User: The target is a bacterial thioesterase domain-containing protein.

Target sequence: MTLTPKERAARAAQAMWSPDRASQWLGMELAEVDEGAATLRLTVEPHHCNGHGMCHGGITFALADSAFAFACNSRNAATVAQQNNITYVAPAREGDTLTARAQERALNGRSGAYDVQVPTRPVP

Starting binder: SKEREKRILKNFGKQMRAQKKQIVEMYKEDNPDASQKEAEKYFQDLLDMMTDSLKDRIKQGGVAESVGLILKLNPPGKPPSKFLFQ

The two are predicted to dock like this:
């Protein structure tokens, strides 16, 4: 029996998540995976913040980078980042839940591009 | 506002265009019969697609947008040898 693309993505994510000390240490949660896609979450805590109560941009980038990593490895062919570029749109604050949604936009042989959207999810 | 959106999109475009040579070279490596023009069209299509995604993000009030480029783990001419699970 062959794995479906979603089952393959789930198995690849399991193989990656178990040893991912960095993502776990930062408090990330692996929420969803699919072929070419992954969603991770992080609730902003005091140790993620600078002295103004704003989530440090590096923490936001780490979340986006992890989501990208799970998305680009979802086909079970081990893949690494060559370059990441982030644009900060708005600050995140303590208590916010950041949701990073990575999605494959182009894949051509050994090269590809993924975007990662990190929407604000304010608590009502 | 509109001025902030213009600044974000302008900066994104500059960042992507700084990567054009690398993206074009990677495309041609994977597509040996592709012309330079075909590889540049690939880059332009990618830029347009990612720009549209960022515009949607700005309208939705998101925190960040990032673009990740992958690097192949298997050199050309070698069979794939590295998998995450068996």
């Amino acid at each position: 029996m062959t794995l479906t693309p979603k089952e393959r993505a789930a198995r690849a994510a399991q193989a990656m998540w178990s040893p991912d000390r960095a993502s776990q240490w930062l408090g990330m949660e692996l929420a969803e995976v699919d072929e070419g896609a992954a969603t991770l979450r992080l609730t902003v805590e005091p140790h993620h913040c600078n002295g103004h109560g704003m989530c440090h941009g590096g923490i936001t980038f780490a979340l986006a980078d992890s989501a990208f990593a799970f998305a680009c490895n979802s086909r079970n062919a081990a893949t690494v980042a060559q370059q990441n570029n982030i644009t900060y749109v708005a600050p995140a604050r303590e208590g916010d839940t950041l949701t990073a949604r990575a999605q494959e936009r182009a894949l051509n042989g050994r090269s590809g591009a993924y975007d990662v959207q990190v929407p604000t999810r304010p608590v009502p | 506002s509109k001025e902030r959106e213009k600044r974000i999109l302008k900066n994104f475009g500059k960042q992507m265009r700084a990567q054009k040579k690398q993206i074009v070279e990677m495309y041609k490596e994977d597509n040996p019969d592709a012309s330079q023009k075909e590889a540049e069209k690939y880059f332009q299509d990618l830029l347009d697609m990612m720009t549209d995604s960022l515009k949607d993000r700005i309208k939705q009030g998101g925190v960040a947008e990032s673009v990740g480029l992958i690097l192949k783990l298997n050199p050309p001419g070698k069979p794939p040898s590295k998998f995450l699970f068996q």

All structures and binding effects here are predictions, not measurements.

What does F83S do in the binder?

Advisor: Predicted binding is essentially unchanged. The starting binder cannot be placed reliably on the target, so there are no old contacts to compare. The new S83, in a loop, only grazes target N76. The starting sequence remains the working design.

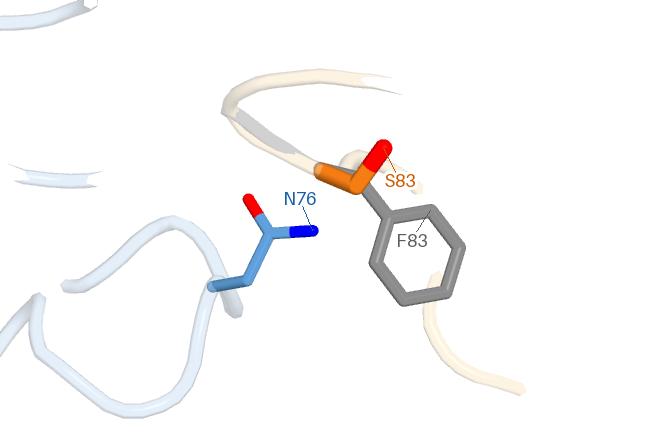
Binder mutation F83S is shown with target N76, with the old side chain in gray, the new one in orange and the target in blue. Throughout, dashed lines are the polar contacts of just the one model drawn; some don't hold up in repeat predictions, and the text doesn't count them.

User: What about L69H together with K72I?

Advisor: The pair makes little difference to predicted binding and is set aside. Both positions lie in the binder's strand. H69 forms backbone hydrogen bonds with target Q82 and Q83, while I72 rests against target R110 and bonds to its backbone. These contacts bring no evident advantage.

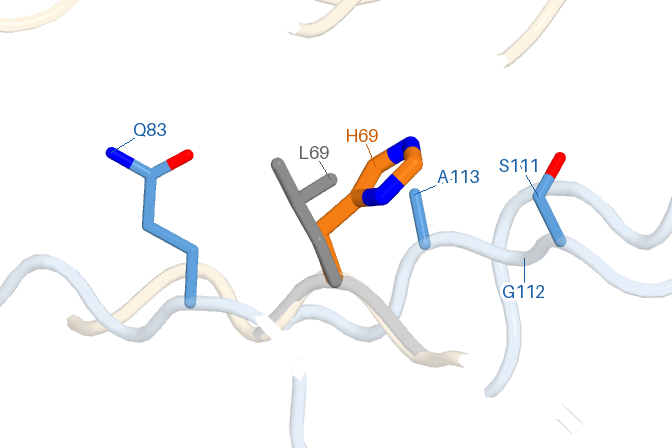
Binder mutation L69H is shown with target Q83, S111, G112 and A113.

User: And R4K, in the binder's first helix?

Advisor: Predicted binding stays level, so the working design keeps R4. One positive side chain replaces another, and neither version has a reliable placement from which to read contacts.

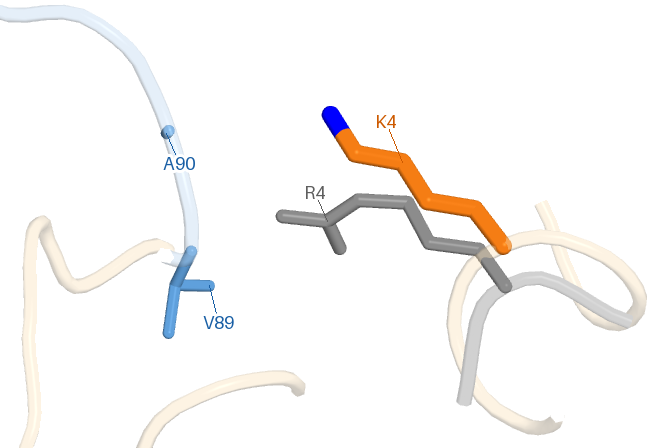
Binder mutation R4K appears with target V89 and A90.

User: How does the loop mutation P76Q fare?

Advisor: The modelled interface is about as good as before. Glutamine offers more backbone freedom than proline and can form side-chain hydrogen bonds, but binder Q76 finds no consistent partner on the target. It is not kept.

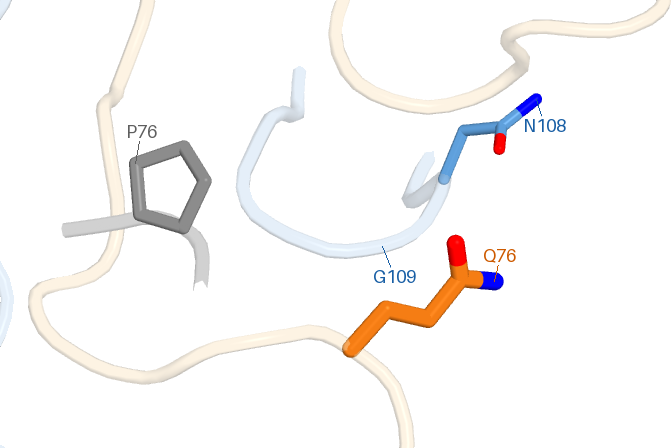
Binder mutation P76Q is shown with target N108 and G109, with the old binder laid onto the new pose.

User: What happens with S66M and I70S in the strand?

Advisor: Together they are predicted to boost binding, and both enter the working design. The binder now has a defined placement. Its M66 nestles among target F61, A64, F68, N84, I86 and V116, and pairs with the backbone of V116. Binder S70 lies against target F68, C72 and Y114 and hydrogen bonds to the backbone of target G112.

A longer side chain plausibly fills the largely nonpolar pocket at binder position 66, while a small polar one may fit better at 70. Since they change together, neither can take the credit alone.

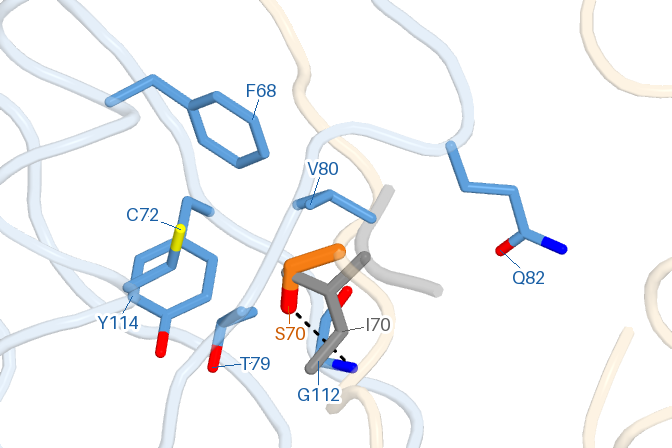
Binder mutation I70S is shown among target F68, C72, T79, V80, Q82, G112 and Y114.

User: On that background, what does L73I do?

Advisor: It leaves predicted binding about the same. In the binder loop just past the strand, either side chain touches target A78 and V80, and the backbone bond to A78 persists. The two similarly sized nonpolar residues seem interchangeable, and the working design keeps L73.

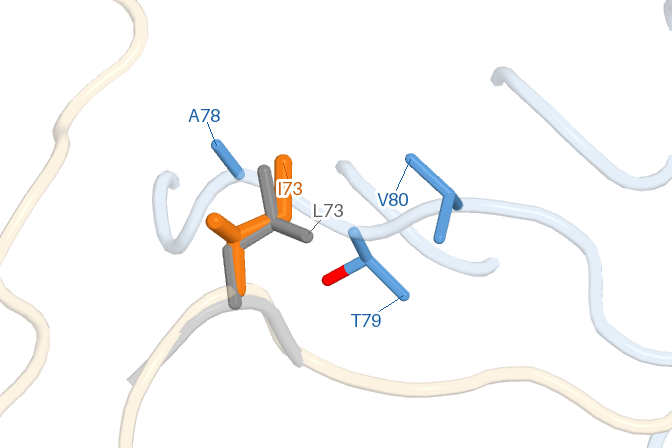
Binder mutation L73I appears with target A78, T79 and V80.

User: How about L71F with F83L?

Advisor: The modelled interface holds steady, and neither mutation is carried forward. In the binder's strand, F71 retains leucine's backbone bond to target V80 and contact with target R110, and adds packing against V80. In the loop, binder L83 only brushes target N76, where phenylalanine sits more snugly. The effects may be small or may cancel.

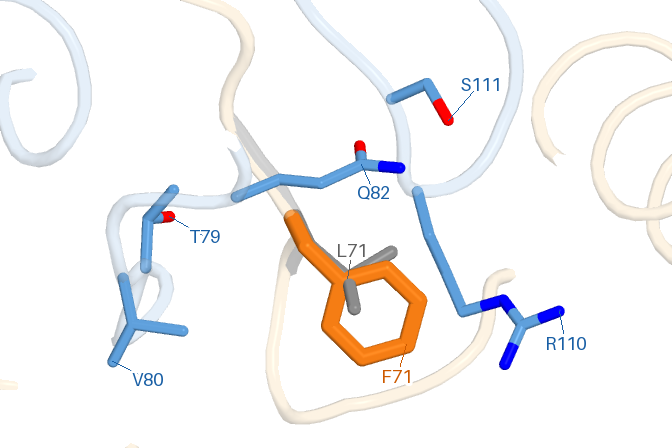
Binder mutation L71F is shown with target T79, V80, Q82, R110 and S111.

User: What does adding a side chain through G68V do?

Advisor: Predicted binding hardly moves. Binder V68 preserves the strand's backbone bond to target Y114 and newly touches target F68, A81 and N84. Elsewhere, binder S53 gains a hydrogen bond to target Q117, while binder R57 loses its salt bridge to target D115. There appears to be room for valine but no net reward, so glycine stays.

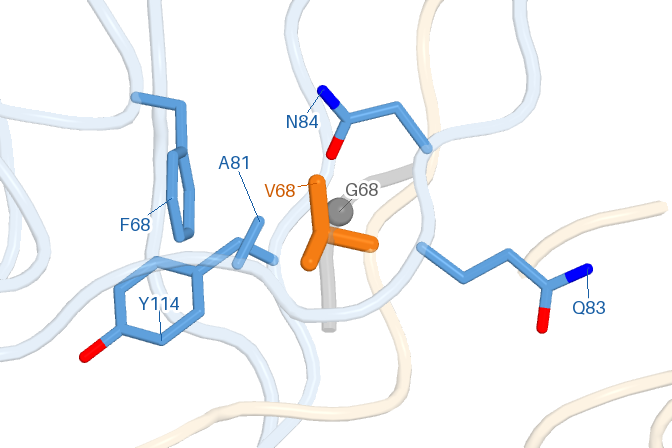
Binder mutation G68V appears among target F68, A81, Q83, N84 and Y114.

User: And M66N?

Advisor: The modelled interface is comparable, and the working design retains M66. Asparagine gives up methionine's contacts with target F61 and F68 but still touches target A64, N84, I86 and V116. It adds hydrogen bonds to target N84 and the backbone of N85 and I86. These polar bonds may compensate for lost packing, which suggests that the pocket can be satisfied in different ways.

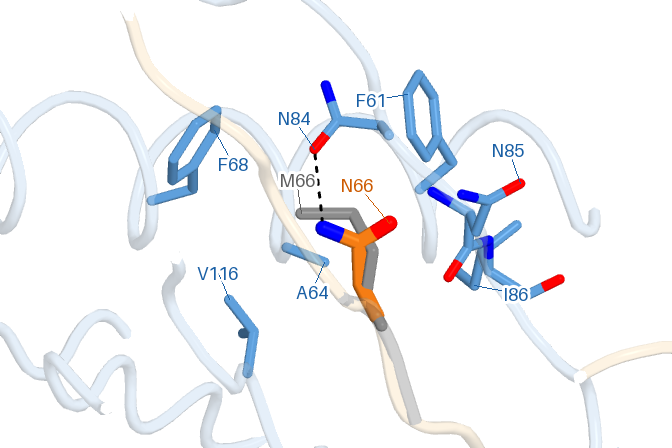
Binder mutation M66N is shown with target F61, A64, F68, N84, N85, I86 and V116.

User: What does the design with F83Q show?

Advisor: There is no appreciable change in predicted binding, so it is set aside. Binder Q83 leans on target N76 as phenylalanine does, suggesting that this loop contact does not need an aromatic ring.

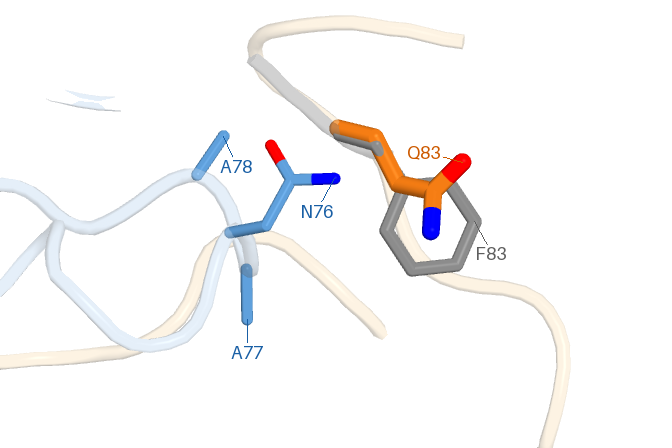
Binder mutation F83Q appears with target N76, A77 and A78.

User: What about V67K combined with F83Y?

Advisor: This pair is predicted to diminish binding sharply and is dropped. In the working design, V67 pairs with the backbone of target N85, and binder F83 touches target N76. With both mutations, the binder no longer has a reliable placement.

Binder position 83 tolerates other replacements, so suspicion falls on V67K, which swaps a compact, strand-favoring residue for a long, charged one. That is an inference, because neither mutation is seen alone.

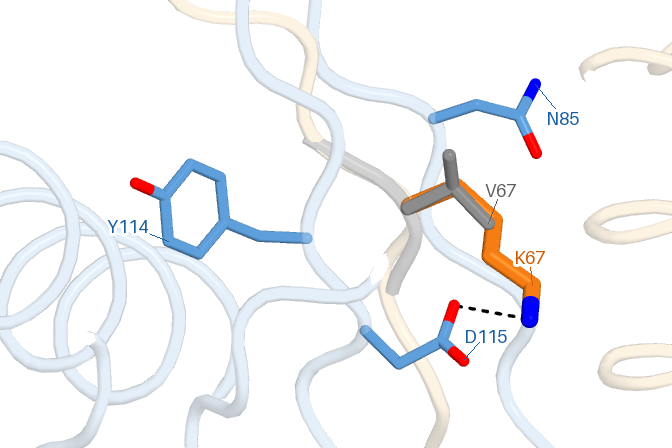
Binder mutation V67K is shown with target N85, Y114 and D115.

User: How does E65F, in the same strand, fare?

Advisor: The modelled interface improves greatly, and F65 joins the working design. Binder E65 holds a negative charge close to the negative target D115. Phenylalanine instead lies against D115, while preserving the contact with target Q117 and the backbone bond to target T87. Relief of repulsion and added packing probably both help.

Contacts also shift in the binder's helices: M26 meets target Q82, Y42 meets target A106 and M50 meets target Y114, although R57 loses its salt bridge to target D115.

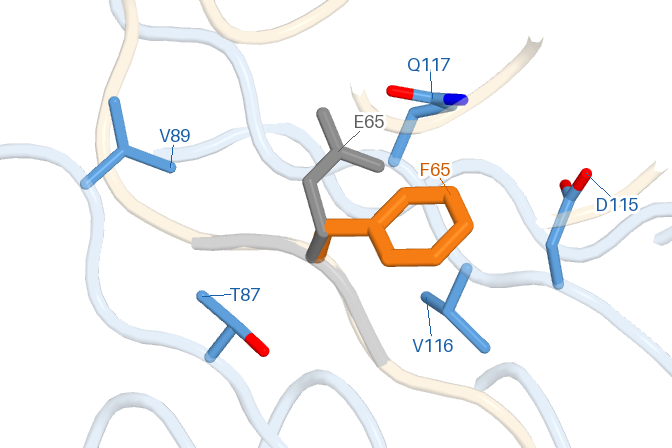
Binder mutation E65F appears with target T87, V89, D115, V116 and Q117.

User: What do Y27P and N74E do together?

Advisor: Predicted binding is much the same, and neither is kept. Binder P27 touches target N108, as tyrosine does. In the loop, binder E74 trades asparagine's backbone hydrogen bond to target R110 for packing and a salt bridge, and binder D30 also pairs with that arginine. Proline may strain the first helix and offset these attractions, but the contacts alone do not explain the flat result.

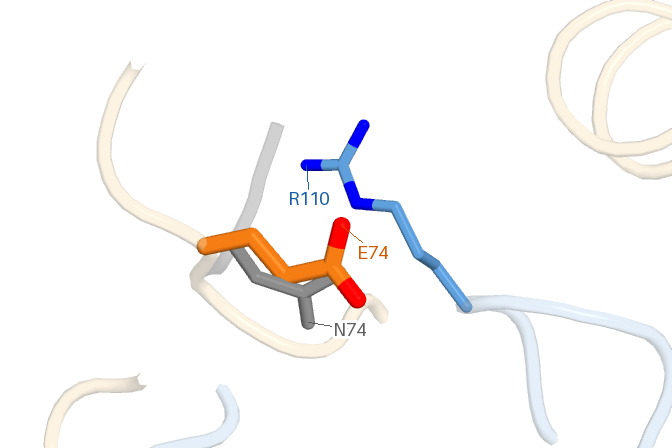
Binder mutation N74E is shown with target R110.

User: And L69K?

Advisor: The modelled interface deteriorates, so the working design keeps L69. Lysine maintains the strand's backbone bonds to target Q82 and Q83 but loses leucine's packing against target Q83 and A113. Binder M50 also loses contact with target Y114.

Leucine's compact nonpolar shape probably suits this spot better than a flexible, charged chain. The earlier L69H shows no penalty, but it comes with another mutation in a binder that has no settled placement to lose.

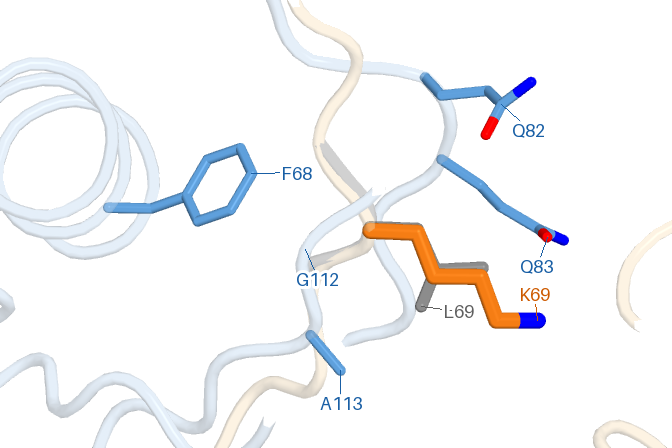
Binder mutation L69K appears among target F68, Q82, Q83, G112 and A113.

User: What does removing a charge with E29Q do?

Advisor: It is predicted to be roughly neutral for binding and is not adopted. Binder E29, in the first helix, only skims target R110, and Q29 has no lasting target contact. This peripheral charge seems to contribute little.

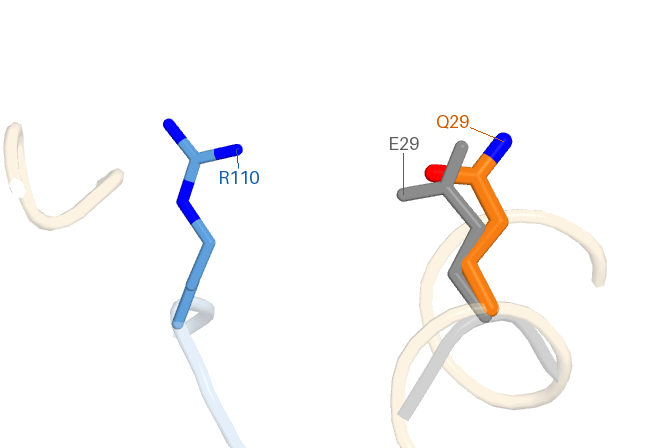
Binder mutation E29Q is shown with target R110.

User: How about Q19E with Y42E?

Advisor: The modelled interface deteriorates severely, and the working design stays as it is. In the binder's first helix, E19 still hydrogen bonds to target Q83 but lacks glutamine's packing there. In the second helix, E42 loses tyrosine's contact with target A106 and finds no stable substitute. Binder M50 also parts from target R105 and Y114.

The new acidic groups may loosen the fit of the helices against the target, though their separate effects cannot be told apart.

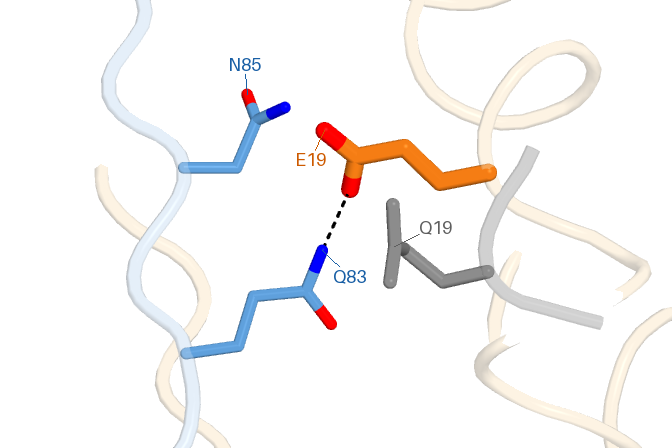
Binder mutation Q19E appears with target Q83 and N85.

User: What does Q15R do in the first helix?

Advisor: It is predicted to boost binding and becomes part of the working design. Binder Q15 scarcely reaches target N85 and T87, whereas R15 hydrogen bonds to both and rests against N85. Arginine's length and hydrogen bond donors likely suit these uncharged polar residues. Elsewhere, binder I58 gains contact with target V89, and binder G62 loses a backbone bond to target A90.

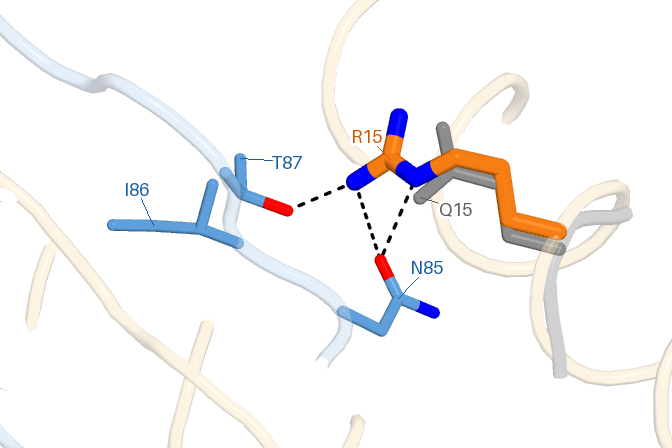
Binder mutation Q15R is shown with target N85, I86 and T87.

User: Which design ranks highest overall?

Advisor: It is the one carrying Q15R, E65F, S66M and I70S. Its predicted binding is far better than that of the starting binder, and its interface is modelled with confidence.

Its sequence is: SKEREKRILKNFGKRMRAQKKQIVEMYKEDNPDASQKEAEKYFQDLLDMMTDSLKDRIKQGGVAFMVGLSLKLNPPGKPPSKFLFQ

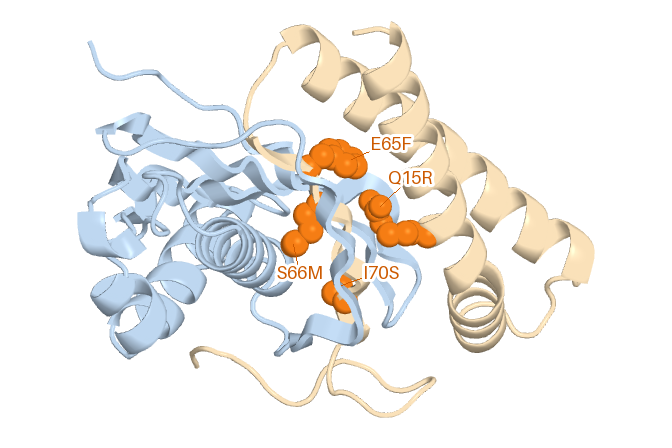
The whole complex is shown with the target in pale blue, the binder in pale orange and the side chains that differ from the start as orange spheres.

User: What does this target want from a binder?

Advisor: The predictions favor a binder strand, residues 63 to 72, that forms backbone bonds with target segments on both sides, around V80 to A90 and R110 to V118. At binder position 65, they prefer phenylalanine to an acid beside target D115. Binder M66 and the small S70 are favored as a pair, although a hydrogen bonding asparagine serves about as well at 66. Valine at 67 and leucine at 69 are worth preserving.

In the binder's helices, the predictions favor a long hydrogen bond donor at 15 to reach target N85 and T87, along with keeping Q19 against target Q83 and Y42 against target A106. The substitutions tried at binder positions 29, 68 and 73 matter little, and 83 does not need its ring.

In the binder, the predictions argue against a negative charge at 65, lysine at 69, the combination of glutamates at 19 and 42, and probably lysine at 67.